# Reading a Minibinder Interface on UPF0223 Protein BN424_1372

The surface this binder covers is mostly helical, with exposed hydrophobic side chains set among several lysines, an arginine and some glutamates. It belongs to UPF0223 protein BN424_1372 from Lactobacillales, and a 73-residue minibinder meets it with two helices.

Target sequence: MEKSYSYPIDLDWTQDEMIQVIDLWRMVELAYEKGVSREDFLKKYQAFKKVVPAIGEEKKWGREFEHISGYSLYKVVKEAKESNRKSIKL

Starting binder: MRLMKKIELKINKFLKNIVIKIQDKLNDIWEKKRKKYGKDDEDVIFIEEVWFDLAVIEDNFQDRIDELEKELQ

Modelled complex:
Amino acid sequence: MEKSYSYPIDLDWTQDEMIQVIDLWRMVELAYEKGVSREDFLKKYQAFKKVVPAIGEEKKWGREFEHISGYSLYKVVKEAKESNRKSIKL
Amino acid sequence: MRLMKKIELKINKFLKNIVIKIQDKLNDIWEKKRKKYGKDDEDVIFIEEVWFDLAVIEDNFQDRIDELEKELQ
């Protein structure tokens, strides 16, 4: 089902890089909406960091996604790093 | 009530901007240290952790700003 917004992507990324970033956005959505595996989220976050290693660029993309979706990348990452539970839900 | 909400809004915007300025400063330090010492350097990792905490704090201020702006429309 299509979302009411478009996922932020950089057209200069390779197709694989775009997929990795889109997967992260989907996992951020799951963390807020239904819950997501802590381990799976952190794995996808590390893949995202390989695509966007500079923290300034990471903030730009995360804020852009938060602006359109209402979901904070940073709150999900913080919860995933701090939780002892197998699943995280915001 | 409306005056108090306007004051609270200004305070949240001010504090959010302070957080952003601190993050900008940390980003500059992070870039220099990462370039010189690499991604696994202890200071690089520590700055990333603090920077993440500040980004969450910024989000909290923005949430309150958004709520107040809707109430004041």

Every structure and outcome here is computed, so each verdict reflects a modelled interface and no laboratory measurement. Each round makes changes to the binder's parent sequence, meaning the best design up to that point.

## Round 1: D63S

What happens if binder Asp63, on helix 2, becomes serine?

Prediction: Computed binding goes down. Asp63 has mixed surroundings, forming a salt bridge with target Lys75 while lying near the like charge of target Glu66. Serine removes both the attraction and the repulsion, and the binder is no longer placed reliably. The salt bridge may be worth more than the repulsion costs, and Asp63 stays.

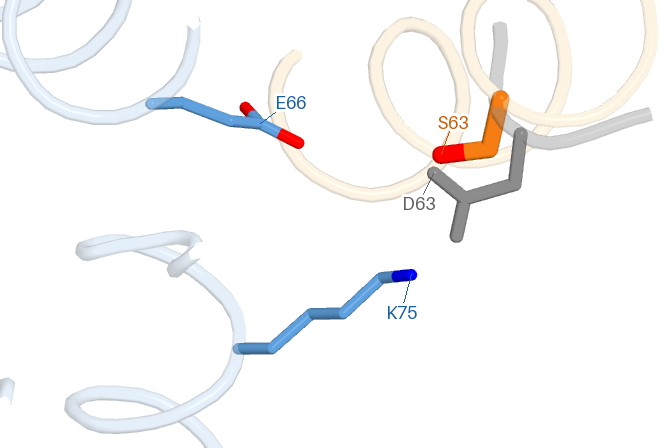
D63S beside target Glu66 and Lys75, with the old side chain in gray, the new one in orange and target residues in blue. Dashes in these pictures mark polar contacts in a single prediction; the discussion ignores those that don't recur across predictions.

## Round 2: E48K

How does the design respond to a charge reversal on helix 2, E48K?

Prediction: It scores far below the parent sequence, which is kept. Binder Glu48 rests against target Ile55, whereas the lysine variant has no dependable bound arrangement. A plausible reading is that added positive charge suits this lysine-rich surface poorly.

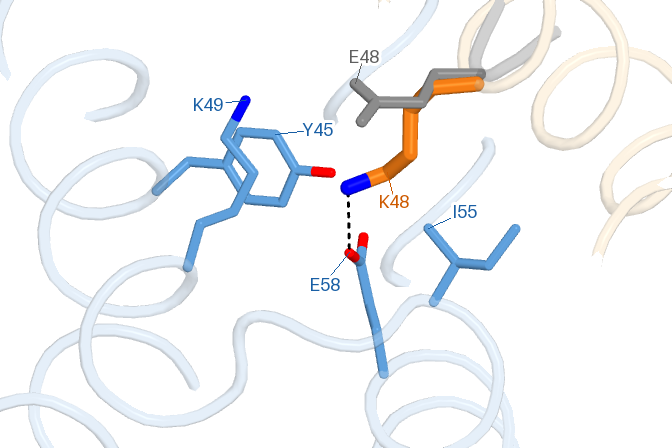
E48K with target Tyr45, Lys49, Ile55 and Glu58.

## Round 3: D59H

What follows when histidine replaces binder Asp59 on helix 2?

Prediction: The predicted effect is strongly negative, and the change is dropped. Asp59 hydrogen-bonds to target Ser72, close to the negative charge of target Glu66. Histidine would ease that repulsion, but its ring may be too bulky here. The variant's position is too uncertain to confirm this.

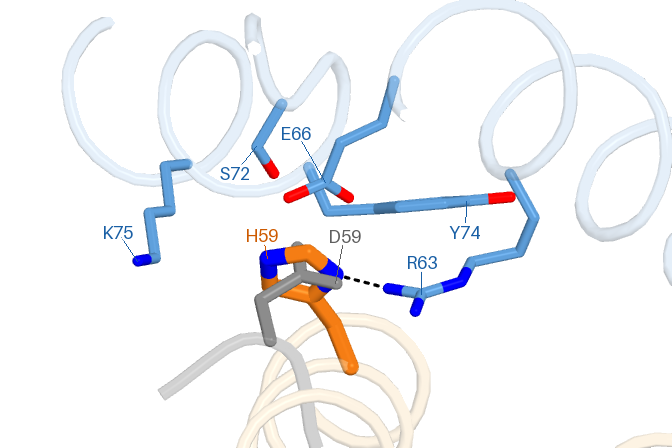
D59H among target Arg63, Glu66, Ser72, Tyr74 and Lys75.

## Round 4: F52W

What does a larger aromatic ring on helix 2, F52W, do?

Prediction: The variant is a poorer predicted binder, so Phe52 remains. Phenylalanine lies against target Tyr74 and Val77. Tryptophan keeps those neighbours and also reaches target Tyr45, Glu58 and Leu73, while binder Gln23 loses its packing against target Lys59. Perhaps the larger ring shifts how the binder sits. Touching more of the target does not guarantee a better fit.

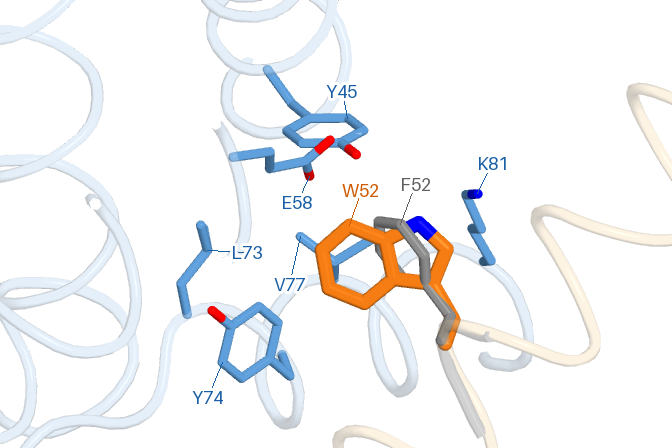
F52W with target Tyr45, Glu58, Leu73, Tyr74, Val77 and Lys81.

## Round 5: W51E

Suppose binder Trp51, on helix 2, becomes glutamate: which way does the result move?

Prediction: Computed binding goes down sharply, and the parent sequence stands. The tryptophan ring contacts target Ile55, Lys59 and Tyr74. Glutamate could in principle pair with the lysine, yet no convincing complex emerges, probably because a small, charged group cannot replace that broad nonpolar surface.

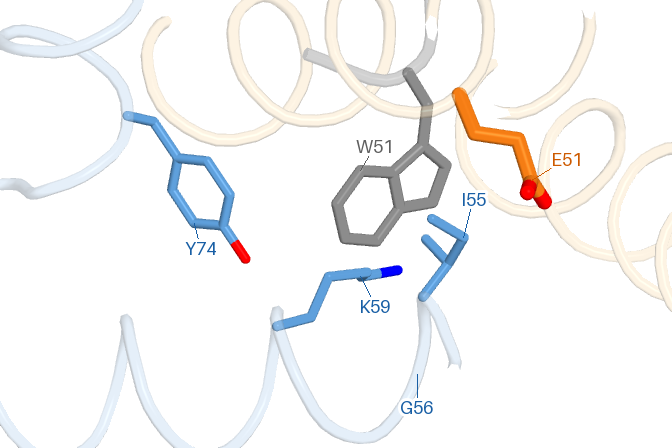
W51E near target Ile55, Gly56, Lys59 and Tyr74.

## Round 6: A55S

What comes of adding a hydroxyl group on helix 2 through A55S?

Prediction: Computed binding goes up sharply, and this variant becomes the parent sequence. Binder Ser55 keeps alanine's contact with target Tyr74 and adds a hydrogen bond to target Lys59. Serine seems small enough to fit beside the ring while offering the lysine a polar partner.

The surroundings adjust too. Binder Gln23 leaves target Lys59 to hydrogen-bond with target Arg63, and binder Trp51 gains contact with target Glu58. The acid lying near target Glu66 is now binder Asp66 instead of Asp59. The gain may owe something to these shifts as well.

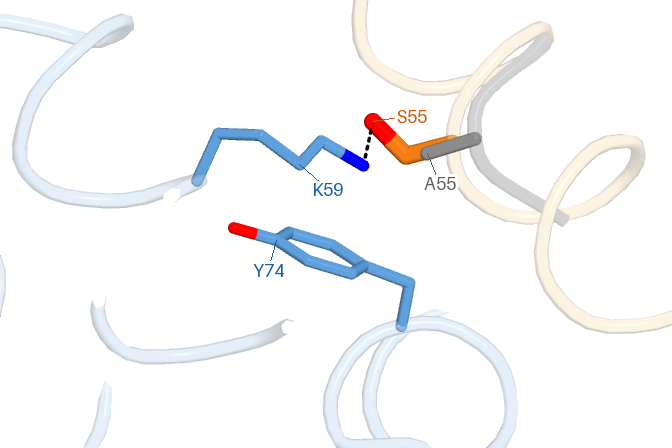
A55S beside target Lys59 and Tyr74.

## Round 7: W30K/E58D/D59Y

How does W30K/E58D/D59Y, which alters both helices, compare with the parent sequence?

Prediction: It scores far below and is set aside. In the parent sequence, binder Trp30 covers target Ala54 and Ile55, binder Glu58 forms salt bridges with target Lys59 and Arg63, and binder Asp59 hydrogen-bonds to target Ser72. The variant cannot be placed with confidence. Lost hydrophobic cover, a shorter acid or a bulky tyrosine could each be responsible.

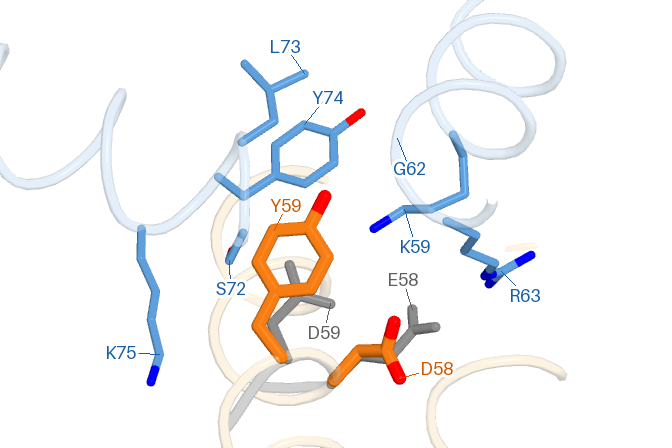
D59Y and E58D laid onto the earlier design's pose, near target Lys59, Arg63, Ser72, Tyr74 and Lys75.

## Round 8: W51L/E58D/D63P

What should we expect from W51L/E58D/D63P, all on helix 2?

Prediction: The set is predicted to be severely damaging and is not kept. No trustworthy complex is available, so we reason from chemistry. Leucine offers less surface than binder Trp51, and aspartate has less reach toward target Lys59 and Arg63. Proline removes the charge that pairs with target Lys75 and may distort the helix. These effects cannot be separated here.

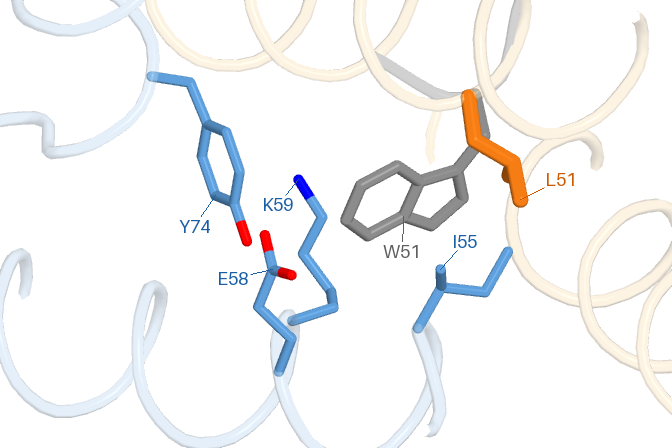
W51L laid onto the earlier design's pose, with target Ile55, Glu58, Lys59 and Tyr74.

## Round 9: N27M

On helix 1, what is the effect of exchanging binder Asn27 for methionine?

Prediction: The variant is a much poorer predicted binder, leaving the parent sequence as it is. Asn27 hydrogen-bonds to the backbone of target Gly56. With methionine, the binder's placement becomes uncertain. The long, flexible side chain may give up that bond without supplying a snug contact in return.

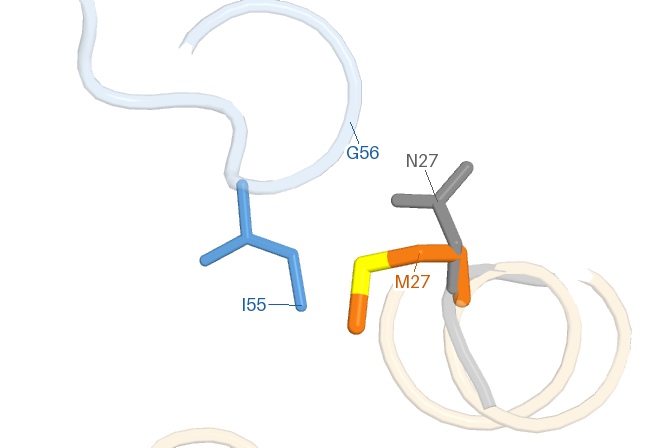
N27M overlaid on the earlier design's pose, beside target Ile55 and Gly56.

## Round 10: Q23E/N27I/D59A

Where does Q23E/N27I/D59A, with changes on both helices, leave the design?

Prediction: The predicted effect is positive, and all three changes enter the parent sequence. Binder Glu23 forms salt bridges with target Lys59 and Arg63, where glutamine offers a hydrogen bond to the arginine. Binder Ile27 trades the backbone hydrogen bond for packing against target Ile55 and Gly56. Binder Ala59 gives up target Ser72 and rests against target Lys75.

Elsewhere, binder Phe52 reaches target Lys81, and binder Asp66 no longer lies near target Glu66. Better charge pairing may help, and branched isoleucine may fit where methionine does not, but no single change can take the credit.

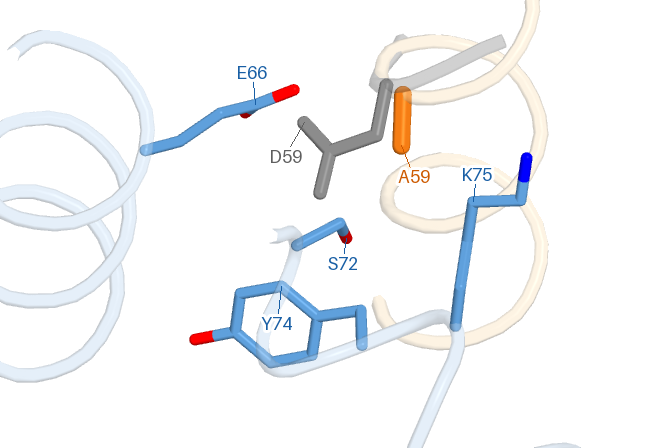
D59A with target Glu66, Ser72, Tyr74 and Lys75.

## Round 11: W51Y/E58D/D63Y

What if helix 2 takes two tyrosines and a shorter acid, W51Y/E58D/D63Y?

Prediction: Computed binding goes down steeply, and none of the changes is retained. The variant finds no clear seat on the target. Binder position 51 stays aromatic but shrinks, Asp58 may fall short of target Lys59 and Arg63, and Tyr63 cannot form a salt bridge with target Lys75. Any of these could contribute.

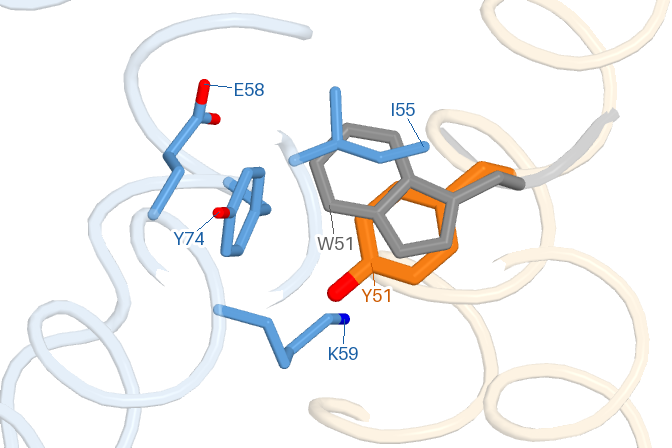
W51Y superimposed on the earlier design's pose, among target Ile55, Glu58, Lys59 and Tyr74.

## Round 12: E48D

What happens when E48D keeps the charge but shortens this helix 2 side chain by one carbon?

Prediction: The variant scores far below the parent sequence, so Glu48 stays. In the parent sequence, this glutamate forms a salt bridge with target Lys49 and leans on target Ile55. Aspartate only grazes them. Binder Phe52 also loses contact with target Lys81, as does binder Gln62 with target Glu66. Charge alone appears insufficient without the length to deliver it.

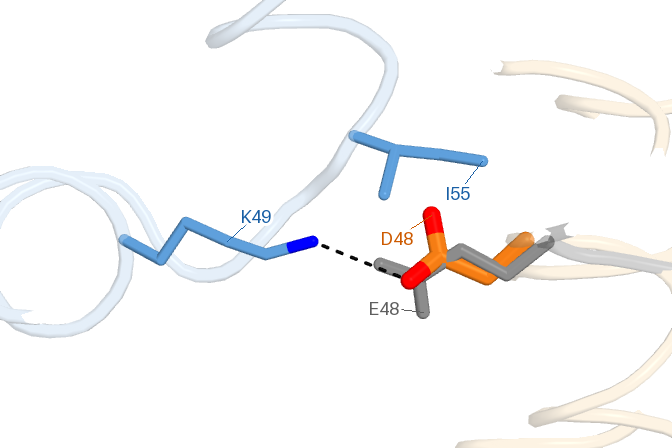
E48D beside target Lys49 and Ile55.

## Round 13: A59G

How does removing a methyl group from helix 2, A59G, play out?

Prediction: The change is predicted to be highly damaging, and Ala59 is kept. That methyl touches target Lys75, and without it the modelled complex is unreliable. Glycine also tends to destabilize helices, so the cost may combine lost packing with a looser backbone.

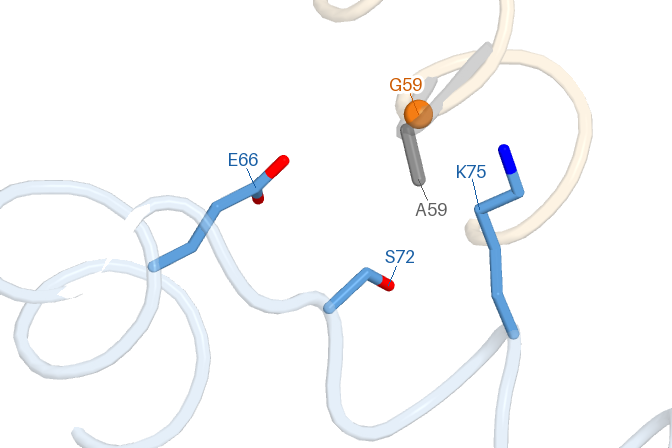
A59G laid onto the earlier design's pose, near target Glu66, Ser72 and Lys75.

## Round 14: S55Q

What does a longer polar side chain on helix 2, S55Q, bring?

Prediction: Computed binding goes down, and serine remains. Binder Gln55 packs against target Lys59 and Tyr74 and hydrogen-bonds with target Arg63, but serine's bond to Lys59 is gone. Binder Glu23 loses its salt bridge to that arginine, and binder Glu48 comes near the like charge of target Glu58. Packing against target Lys81 and Glu66 also disappears. Glutamine seems to gain its contacts at the expense of an existing network.

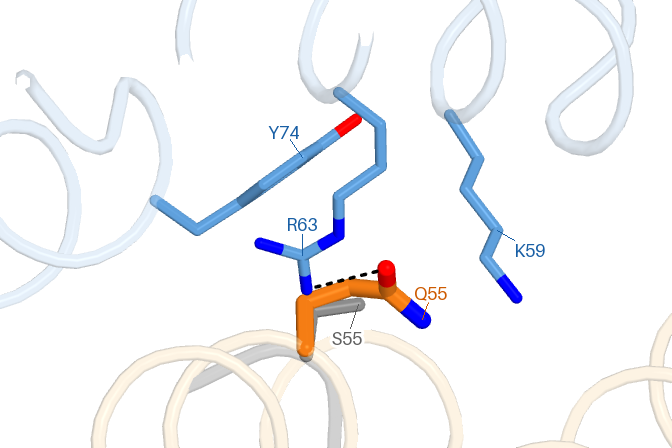
S55Q with target Lys59, Arg63 and Tyr74.

## Round 15: E48Y/W51A/F52N

How does the design fare when a cluster on helix 2 is changed by E48Y/W51A/F52N?

Prediction: It is a far poorer predicted binder and is discarded. Binder Trp51 and Phe52 together cover a stretch including target Ile55, Tyr74 and Val77, while binder Glu48 pairs with target Lys49. The variant lacks both original rings and the acid, and has no well-defined docking position. A new tyrosine apparently cannot offset the combined loss.

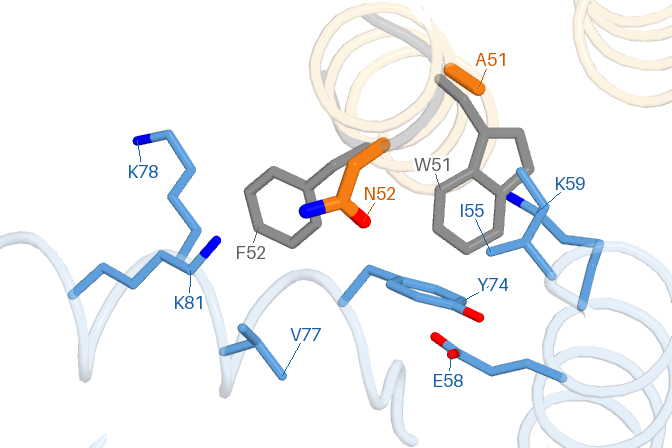
F52N and W51A overlaid on the earlier design's pose, with target Ile55, Lys59, Tyr74, Val77 and their neighbours.

## Round 16: E48A/W51Y/F52M

And what if the same positions take E48A/W51Y/F52M?

Prediction: The predicted effect is strongly negative, and the parent sequence holds. Binder Ala48 makes no lasting contact, giving up target Lys49 and Ile55. Binder Met52 retains target Tyr74 and Val77 but loses Lys78 and Lys81. Binder Tyr51 keeps most of tryptophan's neighbours and adds hydrogen bonds to target Tyr74 and the backbone of target Ile55.

Binder Asp53 also gains a salt bridge with target Lys78, and binder Val56 touches target Lys75. The losses presumably outweigh these gains, though the contacts alone do not explain so large a drop.

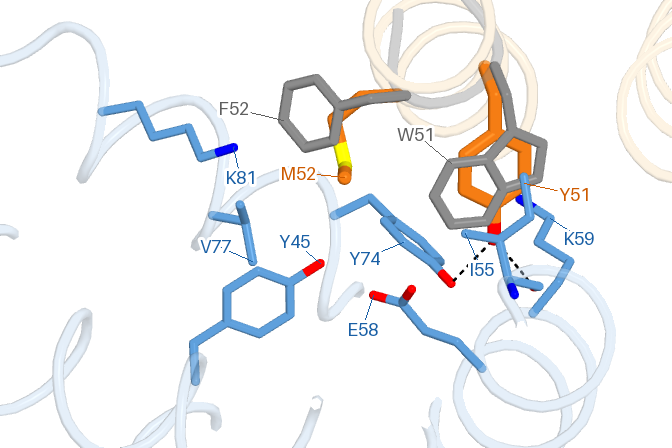
W51Y and F52M among target Tyr45, Ile55, Glu58, Lys59, Tyr74, Val77 and Lys81.

## Round 17: W51M

What results from a flexible hydrophobic side chain on helix 2, W51M?

Prediction: The variant scores far below the parent sequence, and Trp51 stays. Methionine touches only target Lys59, losing Ile55, Glu58 and Tyr74. Binder Glu48 also lets go of target Lys49 and Ile55. This single change suggests that the broad, rigid ring both covers the target and helps position its neighbour.

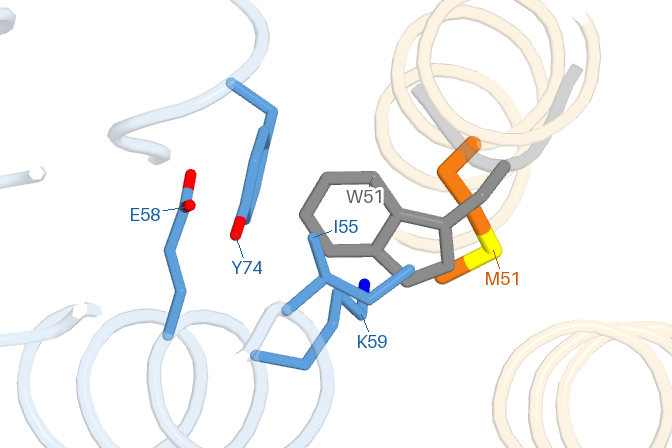
W51M with target Ile55, Glu58, Lys59 and Tyr74.

## Round 18: I27Y/W51D/E58Y

What is the outcome of redistributing rings and charge across both helices with I27Y/W51D/E58Y?

Prediction: Computed binding goes down a long way, and the changes are dropped. The variant's placement is too doubtful to read contacts from. Binder Tyr27 may crowd target Ile55 and Gly56, binder Asp51 lacks tryptophan's surface, and binder Tyr58 cannot form salt bridges with target Lys59 and Arg63. Their individual shares are unknown.

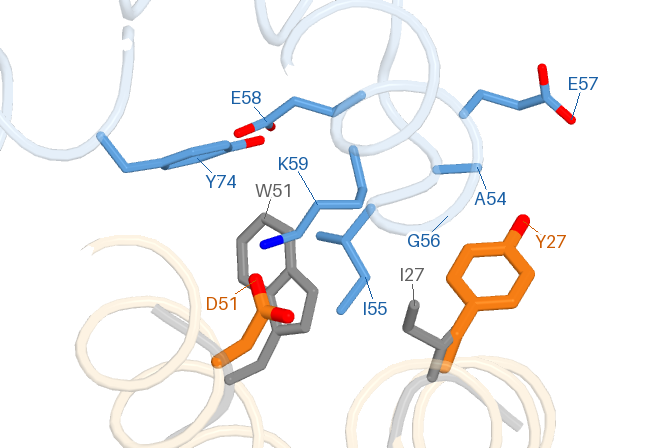
W51D and I27Y laid onto the earlier design's pose, with target Ala54 through Lys59 and Tyr74.

## The resulting design

The best design overall comes from round 10. It carries Q23E/N27I/A55S/D59A, scores far above the starting binder and has a confidently predicted interface.

Final binder: MRLMKKIELKINKFLKNIVIKIEDKLIDIWEKKRKKYGKDDEDVIFIEEVWFDLSVIEANFQDRIDELEKELQ

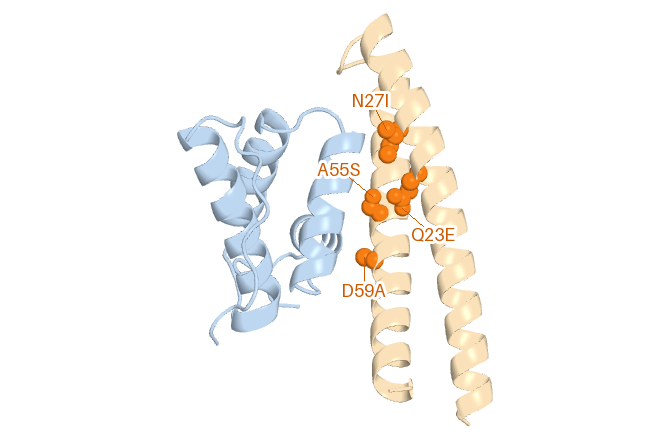
The whole final complex, with the target in pale blue, the binder in pale orange and side chains that differ from the start as orange spheres.

## What does this target want from a binder?

The predictions favor a hydrophobic centre, with binder Trp51 spanning target Ile55 and Tyr74 and binder Phe52 against target Tyr74 and Val77. Binder Ile27, Trp30 and Val56 extend this cover, although their separate contributions are untested.

Around that centre, they favor acids that reach the target's basic residues: binder Glu48 for target Lys49, binder Glu23 and Glu58 for target Lys59 and Arg63, and binder Asp63 for target Lys75. The evidence for Glu23 and Glu58 comes only from combined changes. Small side chains appear to suit binder positions 55 and 59, with serine supplying a hydrogen bond at the first and alanine a compact contact at the second.

In the binder, the predictions argue against replacing Trp51, shortening Glu48 or reversing its charge, and removing the acid at 63. They also disfavor tryptophan at 52, glutamine at 55, methionine at 27, and either glycine or a bulky ring at 59.